Mutating a nanobody against a helix-turn-helix protein

The target is a DNA-binding helix-turn-helix protein from Bacillota.

Target sequence, possibly a single domain: MNNFSEKLKELRIEKNLTQEELAKIIGVGVSAISMYEQGNRVPRDEIKIKLAKFFNKSVEEIFFVN

Starting nanobody, numbered sequentially rather than by an antibody scheme: QVQLVETGGGLVQPGGSLRLSCTASGFNFRYFYINWVRQAPGKGLEWLSSIIVVFEEITYADSVKGRFTISRDNAKNTLYLQMNSLQPDDTAVYFCARSLEPGPRSEYDYWGQGTQVTVSS

Computed backbone of the complex, before any changes:
Amino acid sequence: MNNFSEKLKELRIEKNLTQEELAKIIGVGVSAISMYEQGNRVPRDEIKIKLAKFFNKSVEEIFFVN
Amino acid sequence: QVQLVETGGGLVQPGGSLRLSCTASGFNFRYFYINWVRQAPGKGLEWLSSIIVVFEEITYADSVKGRFTISRDNAKNTLYLQMNSLQPDDTAVYFCARSLEPGPRSEYDYWGQGTQVTVSS
């Protein structure tokens, strides 16, 4: 199953970052990263773009399942 | 291992210029904030500038805005601080330091050894 919450978690762990570390870098609260990874919240478009840039992926690769 | 090394300090006359370098190793500097911070004799640390390459974000302290400019060479994993119009009160040890957030409130997890800049006649 390709959904953004599992993909985001995989990408974060691959870079060896905690949720708190990623949250600081992206500029969001740690609860936001946790909610994204649980599937309880979808990031705003600005945050999607920052995450895509950070992980060197397109927004589509992370947030829109094919 | 994470390492930061500053070079380029020296003695310069008032009104002069210097370019400092900060070379990073052991991590990809594109994904972290790298900060220039200085410490004048007998004073505390003063944040000057932050950059995070992956987001193309650069910020400067008001005290140096317009005089100092950050640039980078990603192939060399190196950041530069161009310092113009230097005055005696710019005399300090200049450090580059890594953080997860931009200064001035950042906690810096890795520091270079520093490079001395002295502005004097």

Every structure and outcome here comes from comparing computed models of the complex, not from measurement.

1. Problem: The starting binder is the first incumbent, or best design so far. Its Tyr33 grazes target Ile25, its Phe55 lies against target Ile25, Lys50, Lys53 and Phe54, and its Leu100 meets target Glu21, Lys24 and Ile25. Assume p.Tyr33Glu, p.Phe55Gln and p.Leu100Met are introduced. Is binding predicted to drop? Solution: Yes, it is predicted to drop, and no reliable pose emerges. Trading two aromatic rings for polar groups may weaken hydrophobic packing.

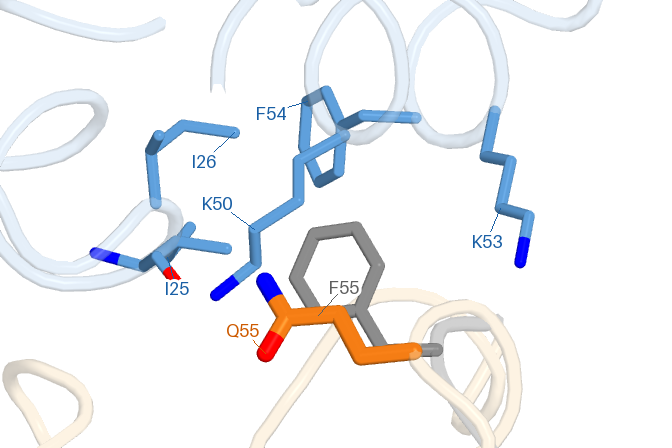
Mutation p.Phe55Gln laid onto the incumbent's pose, with the old side chain gray, the new one orange, and target Ile25, Ile26, Lys50, Lys53 and Phe54 blue. Dashes in these pictures mark polar contacts in a single prediction; the description keeps to bonds found in a majority of the models.

2. Problem: Binder Tyr31, in CDR1, rests on target Phe54, while binder Ser106, in CDR3, makes no lasting contact. Is the variant with p.Tyr31Asn and p.Ser106Ala predicted to bind worse than the incumbent? Solution: No, it is predicted to bind far better and becomes the incumbent. Binder Asn31 still rests on target Phe54, and Ala106 has no steady partner. The smaller amide may fit more easily, but the contacts do not explain the gain.

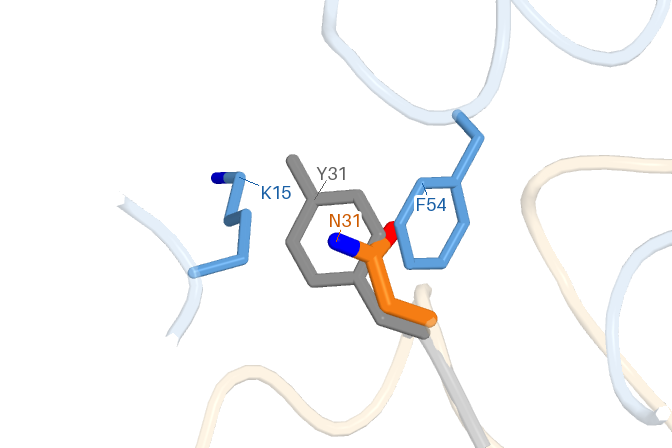
Mutation p.Tyr31Asn beside target Lys15 and Phe54.

3. Problem: Binder Asn31 touches target Phe54, and binder Val54, in CDR2, touches target Lys53 and Phe54. Does p.Asn31Arg with p.Val54Glu belong under stronger, weaker or unchanged predicted binding? Solution: Much weaker, with no dependable pose. Although charge might seem useful near a lysine, both new side chains are probably costly to bury against an aromatic ring.

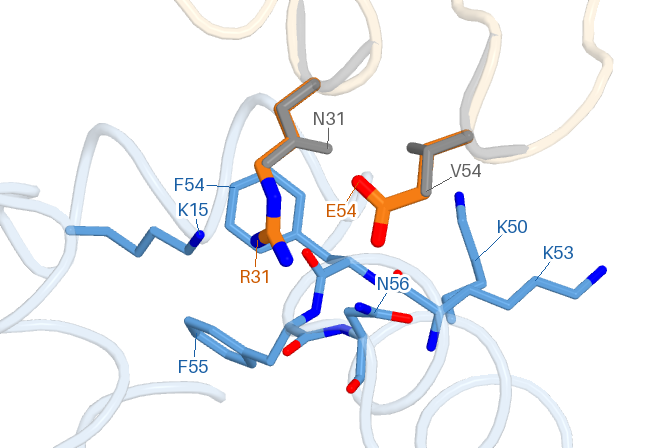
Mutations p.Asn31Arg and p.Val54Glu laid onto the incumbent's pose, near target Lys15, Lys50, Lys53 and Phe54.

4. Problem: Binder Asn31 contacts target Phe54, and binder Glu57, in CDR2, forms a salt bridge with target Lys50. Do p.Asn31Ser and p.Glu57Leu make the modelled binder stickier? Solution: No, it is predicted to be less sticky. Binder Ser31 keeps the contact with the ring, but Leu57 finds no steady partner. The lost charge pair, the shorter side chain at 31, or both could be responsible.

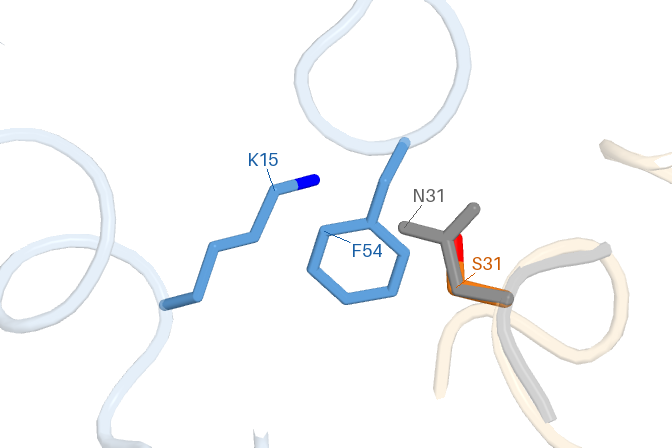
Mutation p.Asn31Ser beside target Lys15 and Phe54.

5. Problem: Binder Asn31 sits against target Phe54, and binder Glu101, in CDR3, against target Lys24. Are p.Asn31Tyr and p.Glu101Thr expected to compromise recognition? Solution: Yes, predicted recognition suffers badly. Binder Tyr31 meets target Lys15 and Phe54, while Thr101 only brushes target Lys24. Binder Phe32 gains target Leu17, but Val54 leaves target Lys53 and Glu57 loses its salt bridge. The returning ring may shift how the whole binder sits.

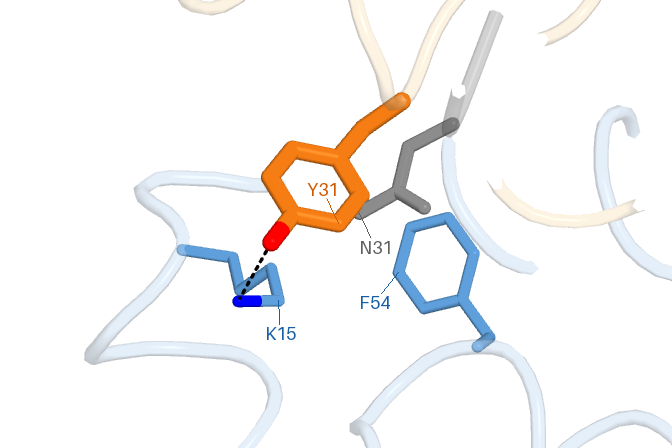
Mutation p.Asn31Tyr beside target Lys15 and Phe54.

6. Problem: In the binder's CDR3, Leu100 covers target Glu21, Lys24 and Ile25, and Glu101 touches that same lysine. Assume p.Leu100Ser and p.Glu101Pro are introduced. Is binding predicted to drop? Solution: Yes, it is predicted to drop sharply, and the binder cannot be placed with confidence. Serine probably covers too little of this target helix, and proline may distort the binder's loop.

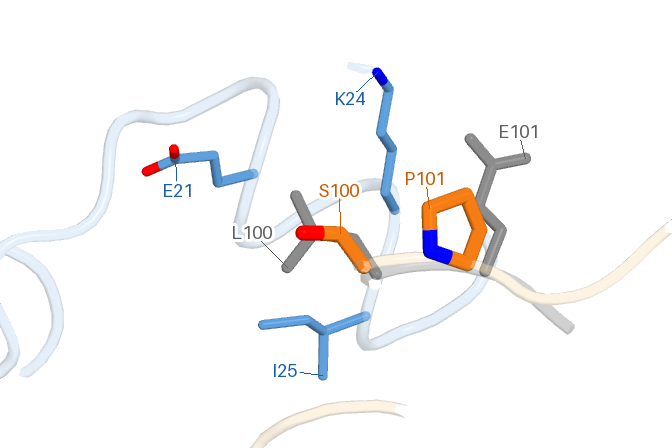
Mutations p.Leu100Ser and p.Glu101Pro with target Glu21, Lys24 and Ile25.

7. Problem: Binder Asn31 meets target Phe54, Glu57 pairs with target Lys50, and Leu100 lies on target Glu21, Lys24 and Ile25. Is the variant with p.Asn31Leu, p.Glu57Asp and p.Leu100Ile predicted to bind worse than the incumbent? Solution: Yes, far worse, and its pose is uncertain. Losing the amide may matter, as may the conservative changes: aspartate has less reach than glutamate, and isoleucine branches closer to the backbone than leucine.

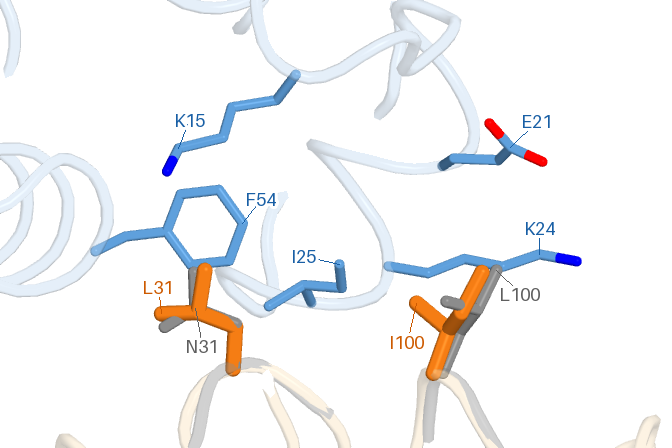
Mutations p.Leu100Ile and p.Asn31Leu laid onto the incumbent's pose, with target Lys15, Glu21, Lys24, Ile25 and Phe54.

8. Problem: Binder Glu101 touches target Lys24, while binder Arg30 and Tyr108 have no steady partners. Sort the combination of p.Arg30Asn, p.Glu101Thr and p.Tyr108Phe by predicted binding: stronger, weaker or no change. Solution: A stronger predicted binder, and all three mutations carry forward. Binder Thr101 keeps target Lys24, and Asn30 and Phe108 make no lasting contact. Binder Asn31 gains a hydrogen bond to target Lys15, and Phe32 settles onto target Leu17 and Ile25. Meanwhile binder Val54 loses target Lys53, and Glu57 its salt bridge. Better seating of CDR1 plausibly outweighs these losses, though no single mutation can be credited.

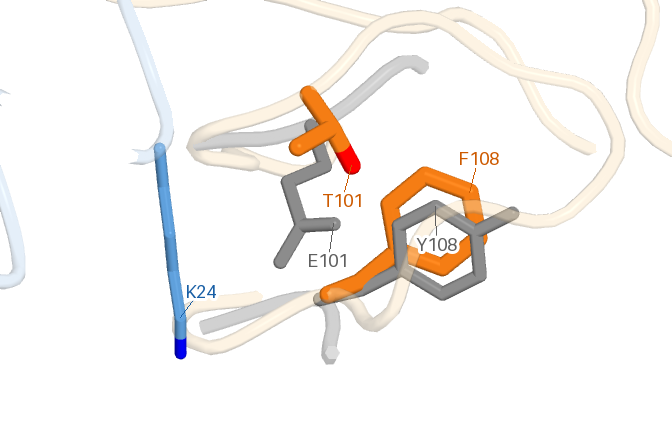
Mutations p.Glu101Thr and p.Tyr108Phe with target Lys24.

9. Problem: Binder Asn31 now hydrogen bonds to target Lys15 and the backbone of target Phe54, against which it also rests. Binder Thr101 touches target Lys24, and Asn30 has no steady partner. Do p.Asn30Arg, p.Asn31Tyr and p.Thr101Gly make the modelled binder stickier? Solution: No, it is predicted to be far less sticky, with no trustworthy pose. Tyrosine probably cannot reproduce the amide's hydrogen bonds, and glycine may loosen CDR3.

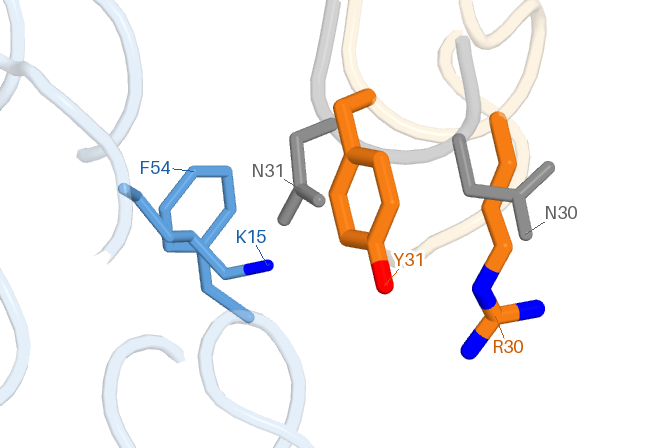
Mutations p.Asn31Tyr and p.Asn30Arg with target Lys15 and Phe54.

10. Problem: Binder Asn28, in CDR1, only skims target Lys15, and binder Asp109, in CDR3, makes no stable contact. Are p.Asn28Asp and p.Asp109Gln expected to compromise recognition? Solution: No, predicted recognition improves, and this variant becomes the incumbent. Binder Asp28 forms a salt bridge with target Lys15, while Gln109 has no steady partner. Adding a complementary charge with little change of shape is the likely benefit, although this step does not separate the two mutations.

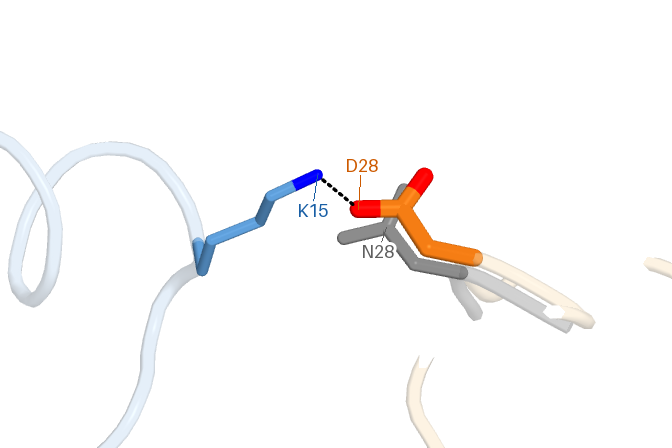
Mutation p.Asn28Asp beside target Lys15.

11. Problem: Binder Asp28 pairs with target Lys15, and binder Val54 leans on target Phe54. Assume p.Asp28Glu and p.Val54Asp are introduced. Is binding predicted to drop? Solution: Yes, it is predicted to drop steeply, leaving no reliable contacts to inspect. As in step 3, a carboxylate probably suits the target's ring poorly. The longer glutamate may also misalign the salt bridge.

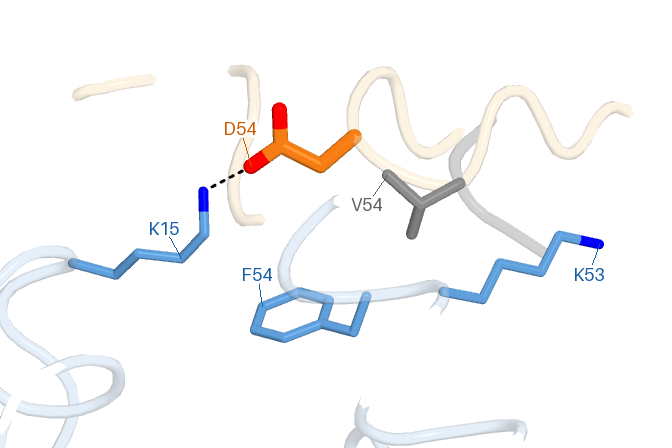
Mutation p.Val54Asp with target Lys15, Lys53 and Phe54.

12. Problem: Binder Asp28 and Asn31 both engage target Lys15, and Asn31 also bonds to the backbone of target Phe54. Is the variant with p.Asp28Tyr and p.Asn31Phe predicted to bind worse than the incumbent? Solution: Yes, far worse, and no convincing pose is found. The two rings remove the charge and the amide, likely dismantling the polar network around the lysine.

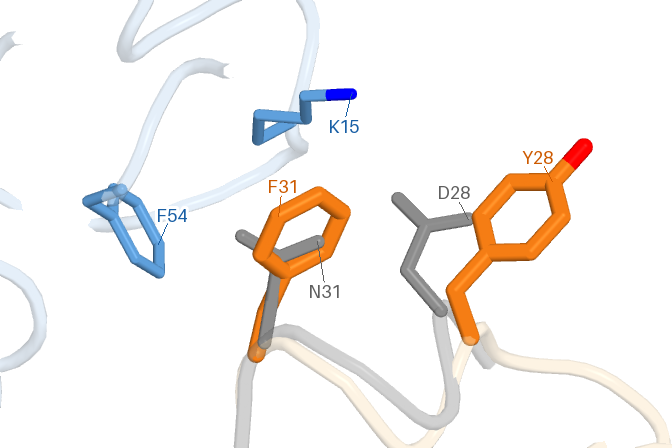
Mutations p.Asn31Phe and p.Asp28Tyr with target Lys15 and Phe54.

13. Problem: Binder Asn31 hydrogen bonds to target Lys15 and Phe54, while binder Phe32 spans target Leu17, in a loop, and Ile25, in a helix. Does p.Asn31Ile with p.Phe32Leu belong under stronger, weaker or unchanged predicted binding? Solution: Weaker. Binder Ile31 touches target Lys15 and Phe54 without the hydrogen bonds, and Leu32 reaches only target Ile25. Nonpolar contact seems a poor substitute for those bonds, and leucine may be too small to span the patch.

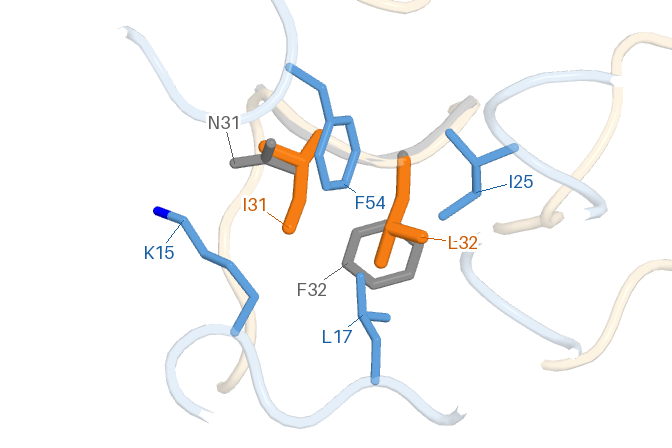
Mutations p.Asn31Ile and p.Phe32Leu with target Lys15, Leu17, Ile25 and Phe54.

14. Problem: Binder Asn31 bonds to target Lys15 and Phe54, and binder Leu100 nestles against target Glu21, Lys24 and Ile25. Do p.Asn31Val and p.Leu100Gln make the modelled binder stickier? Solution: No, it is predicted to be much less sticky. Binder Val31 touches target Phe54 but loses both hydrogen bonds. Binder Gln100 keeps all three neighbours and adds a hydrogen bond to target Glu21, and Val54 regains target Lys53. These gains apparently cannot repay the loss at 31, or the possible cost of burying a polar group at 100.

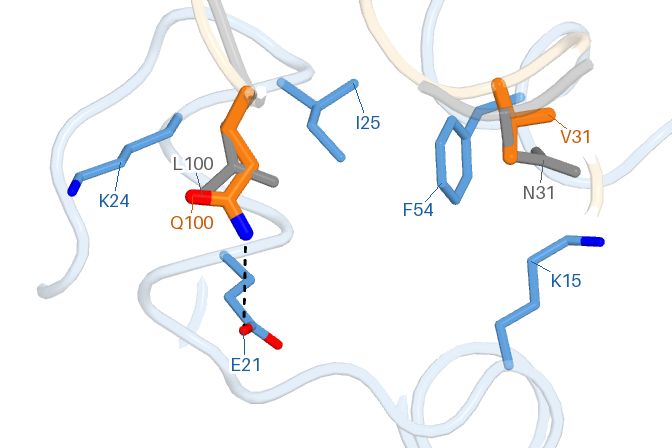
Mutations p.Leu100Gln and p.Asn31Val with target Lys15, Glu21, Lys24, Ile25 and Phe54.

15. Problem: Binder Val54 contacts target Phe54, and binder Leu100 contacts target Glu21, Lys24 and Ile25. Are p.Val54Leu and p.Leu100Ile expected to compromise recognition? Solution: Yes, predicted recognition is severely compromised, and the pose is unresolved. Both side chains remain hydrophobic, which suggests that at least one site also depends on size and branching.

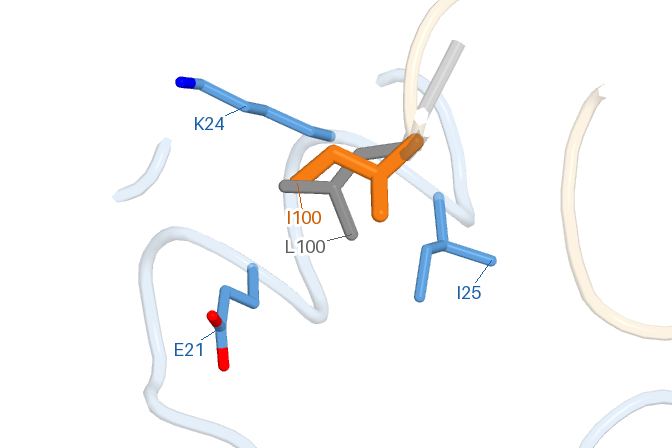
Mutation p.Leu100Ile with target Glu21, Lys24 and Ile25.

16. Problem: Binder Asp28 makes its salt bridge to target Lys15, and binder Asn31 bonds to target Lys15 and Phe54. Assume p.Asp28Asn and p.Asn31Tyr restore the starting residues. Is binding predicted to drop? Solution: Yes, it is predicted to drop a long way. Binder Asn28 has no steady contact, Tyr31 touches target Lys15 and Phe54 without hydrogen bonding, and Phe32 loses target Ile25. The polar pair may therefore also help position its hydrophobic neighbour.

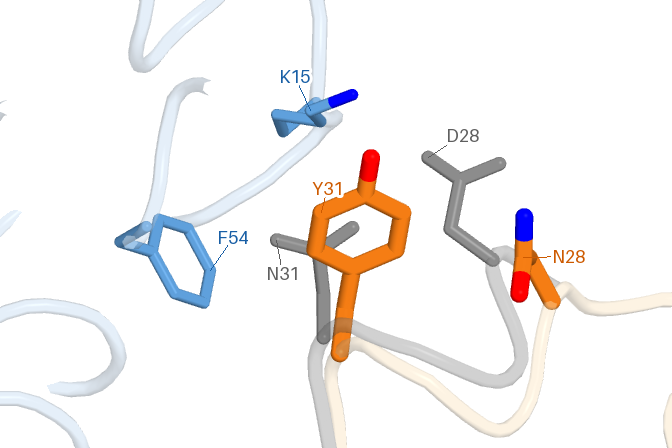
Mutations p.Asn31Tyr and p.Asp28Asn with target Lys15 and Phe54.

17. Problem: Binder Asn31 bonds to target Lys15 and Phe54, Phe32 covers target Leu17 and Ile25, and Leu100 meets target Glu21, Lys24 and Ile25. Is the variant with p.Asn31Trp, p.Phe32Ile and p.Leu100Trp predicted to bind worse than the incumbent? Solution: Yes, far worse, with no credible placement on the target. Two tryptophans probably crowd the interface, while isoleucine lacks the reach of phenylalanine.

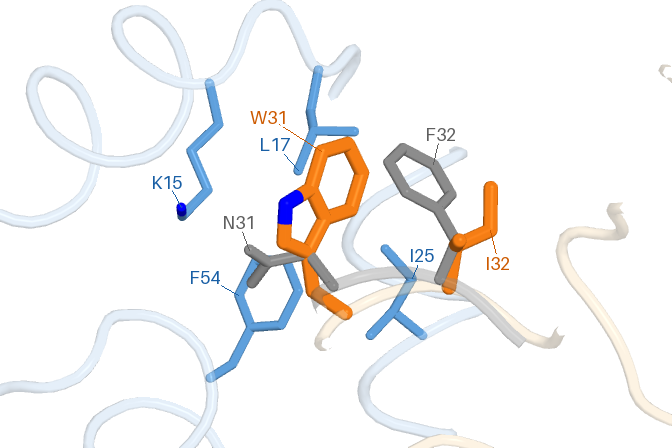
Mutations p.Asn31Trp and p.Phe32Ile with target Lys15, Leu17, Ile25 and Phe54.

The best design overall is the incumbent from step 10, carrying p.Asn28Asp, p.Arg30Asn, p.Tyr31Asn, p.Glu101Thr, p.Ser106Ala, p.Tyr108Phe and p.Asp109Gln. It is predicted to bind far better than the start, with moderate confidence in its modelled interface.

Final sequence: QVQLVETGGGLVQPGGSLRLSCTASGFDFNNFYINWVRQAPGKGLEWLSSIIVVFEEITYADSVKGRFTISRDNAKNTLYLQMNSLQPDDTAVYFCARSLTPGPRAEFQYWGQGTQVTVSS

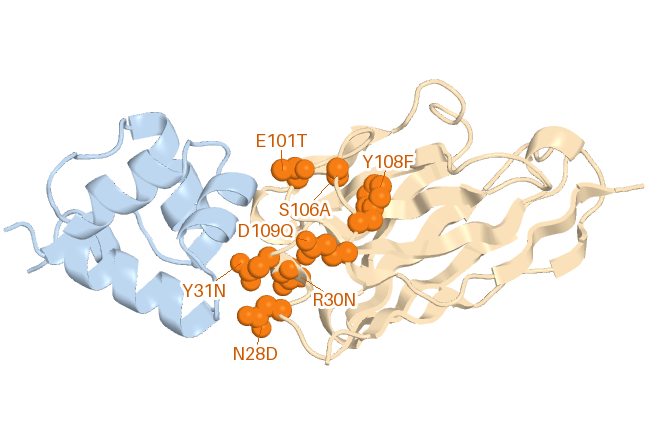
The whole final complex, with the target pale blue, the binder pale orange and side chains that differ from the start as orange spheres.

Against this target, the predictions favor a compact polar pair in CDR1 alongside closely fitted hydrophobic residues. Binder Asp28 offers a short acid to target Lys15, and binder Asn31 offers a small amide that bonds to that lysine and the backbone of target Phe54. Aromatic rings suit binder position 32, over target Leu17 and Ile25, and position 55, among target Ile25, Lys50, Lys53 and Phe54. Binder Val54 on target Phe54, Leu100 on target Glu21, Lys24 and Ile25, and Thr101 on target Lys24 complete the interface. The salt bridge from binder Glu57 appears dispensable.

The predictions disfavor giving up the binder's aspartate at 28 or asparagine at 31, removing the rings at 32 or 55, placing an acid at 54, and reshaping Val54 or Leu100 even conservatively. Because every step combines mutations, these preferences are inferred from combinations, and they are best supported where they recur, at binder positions 31 and 100.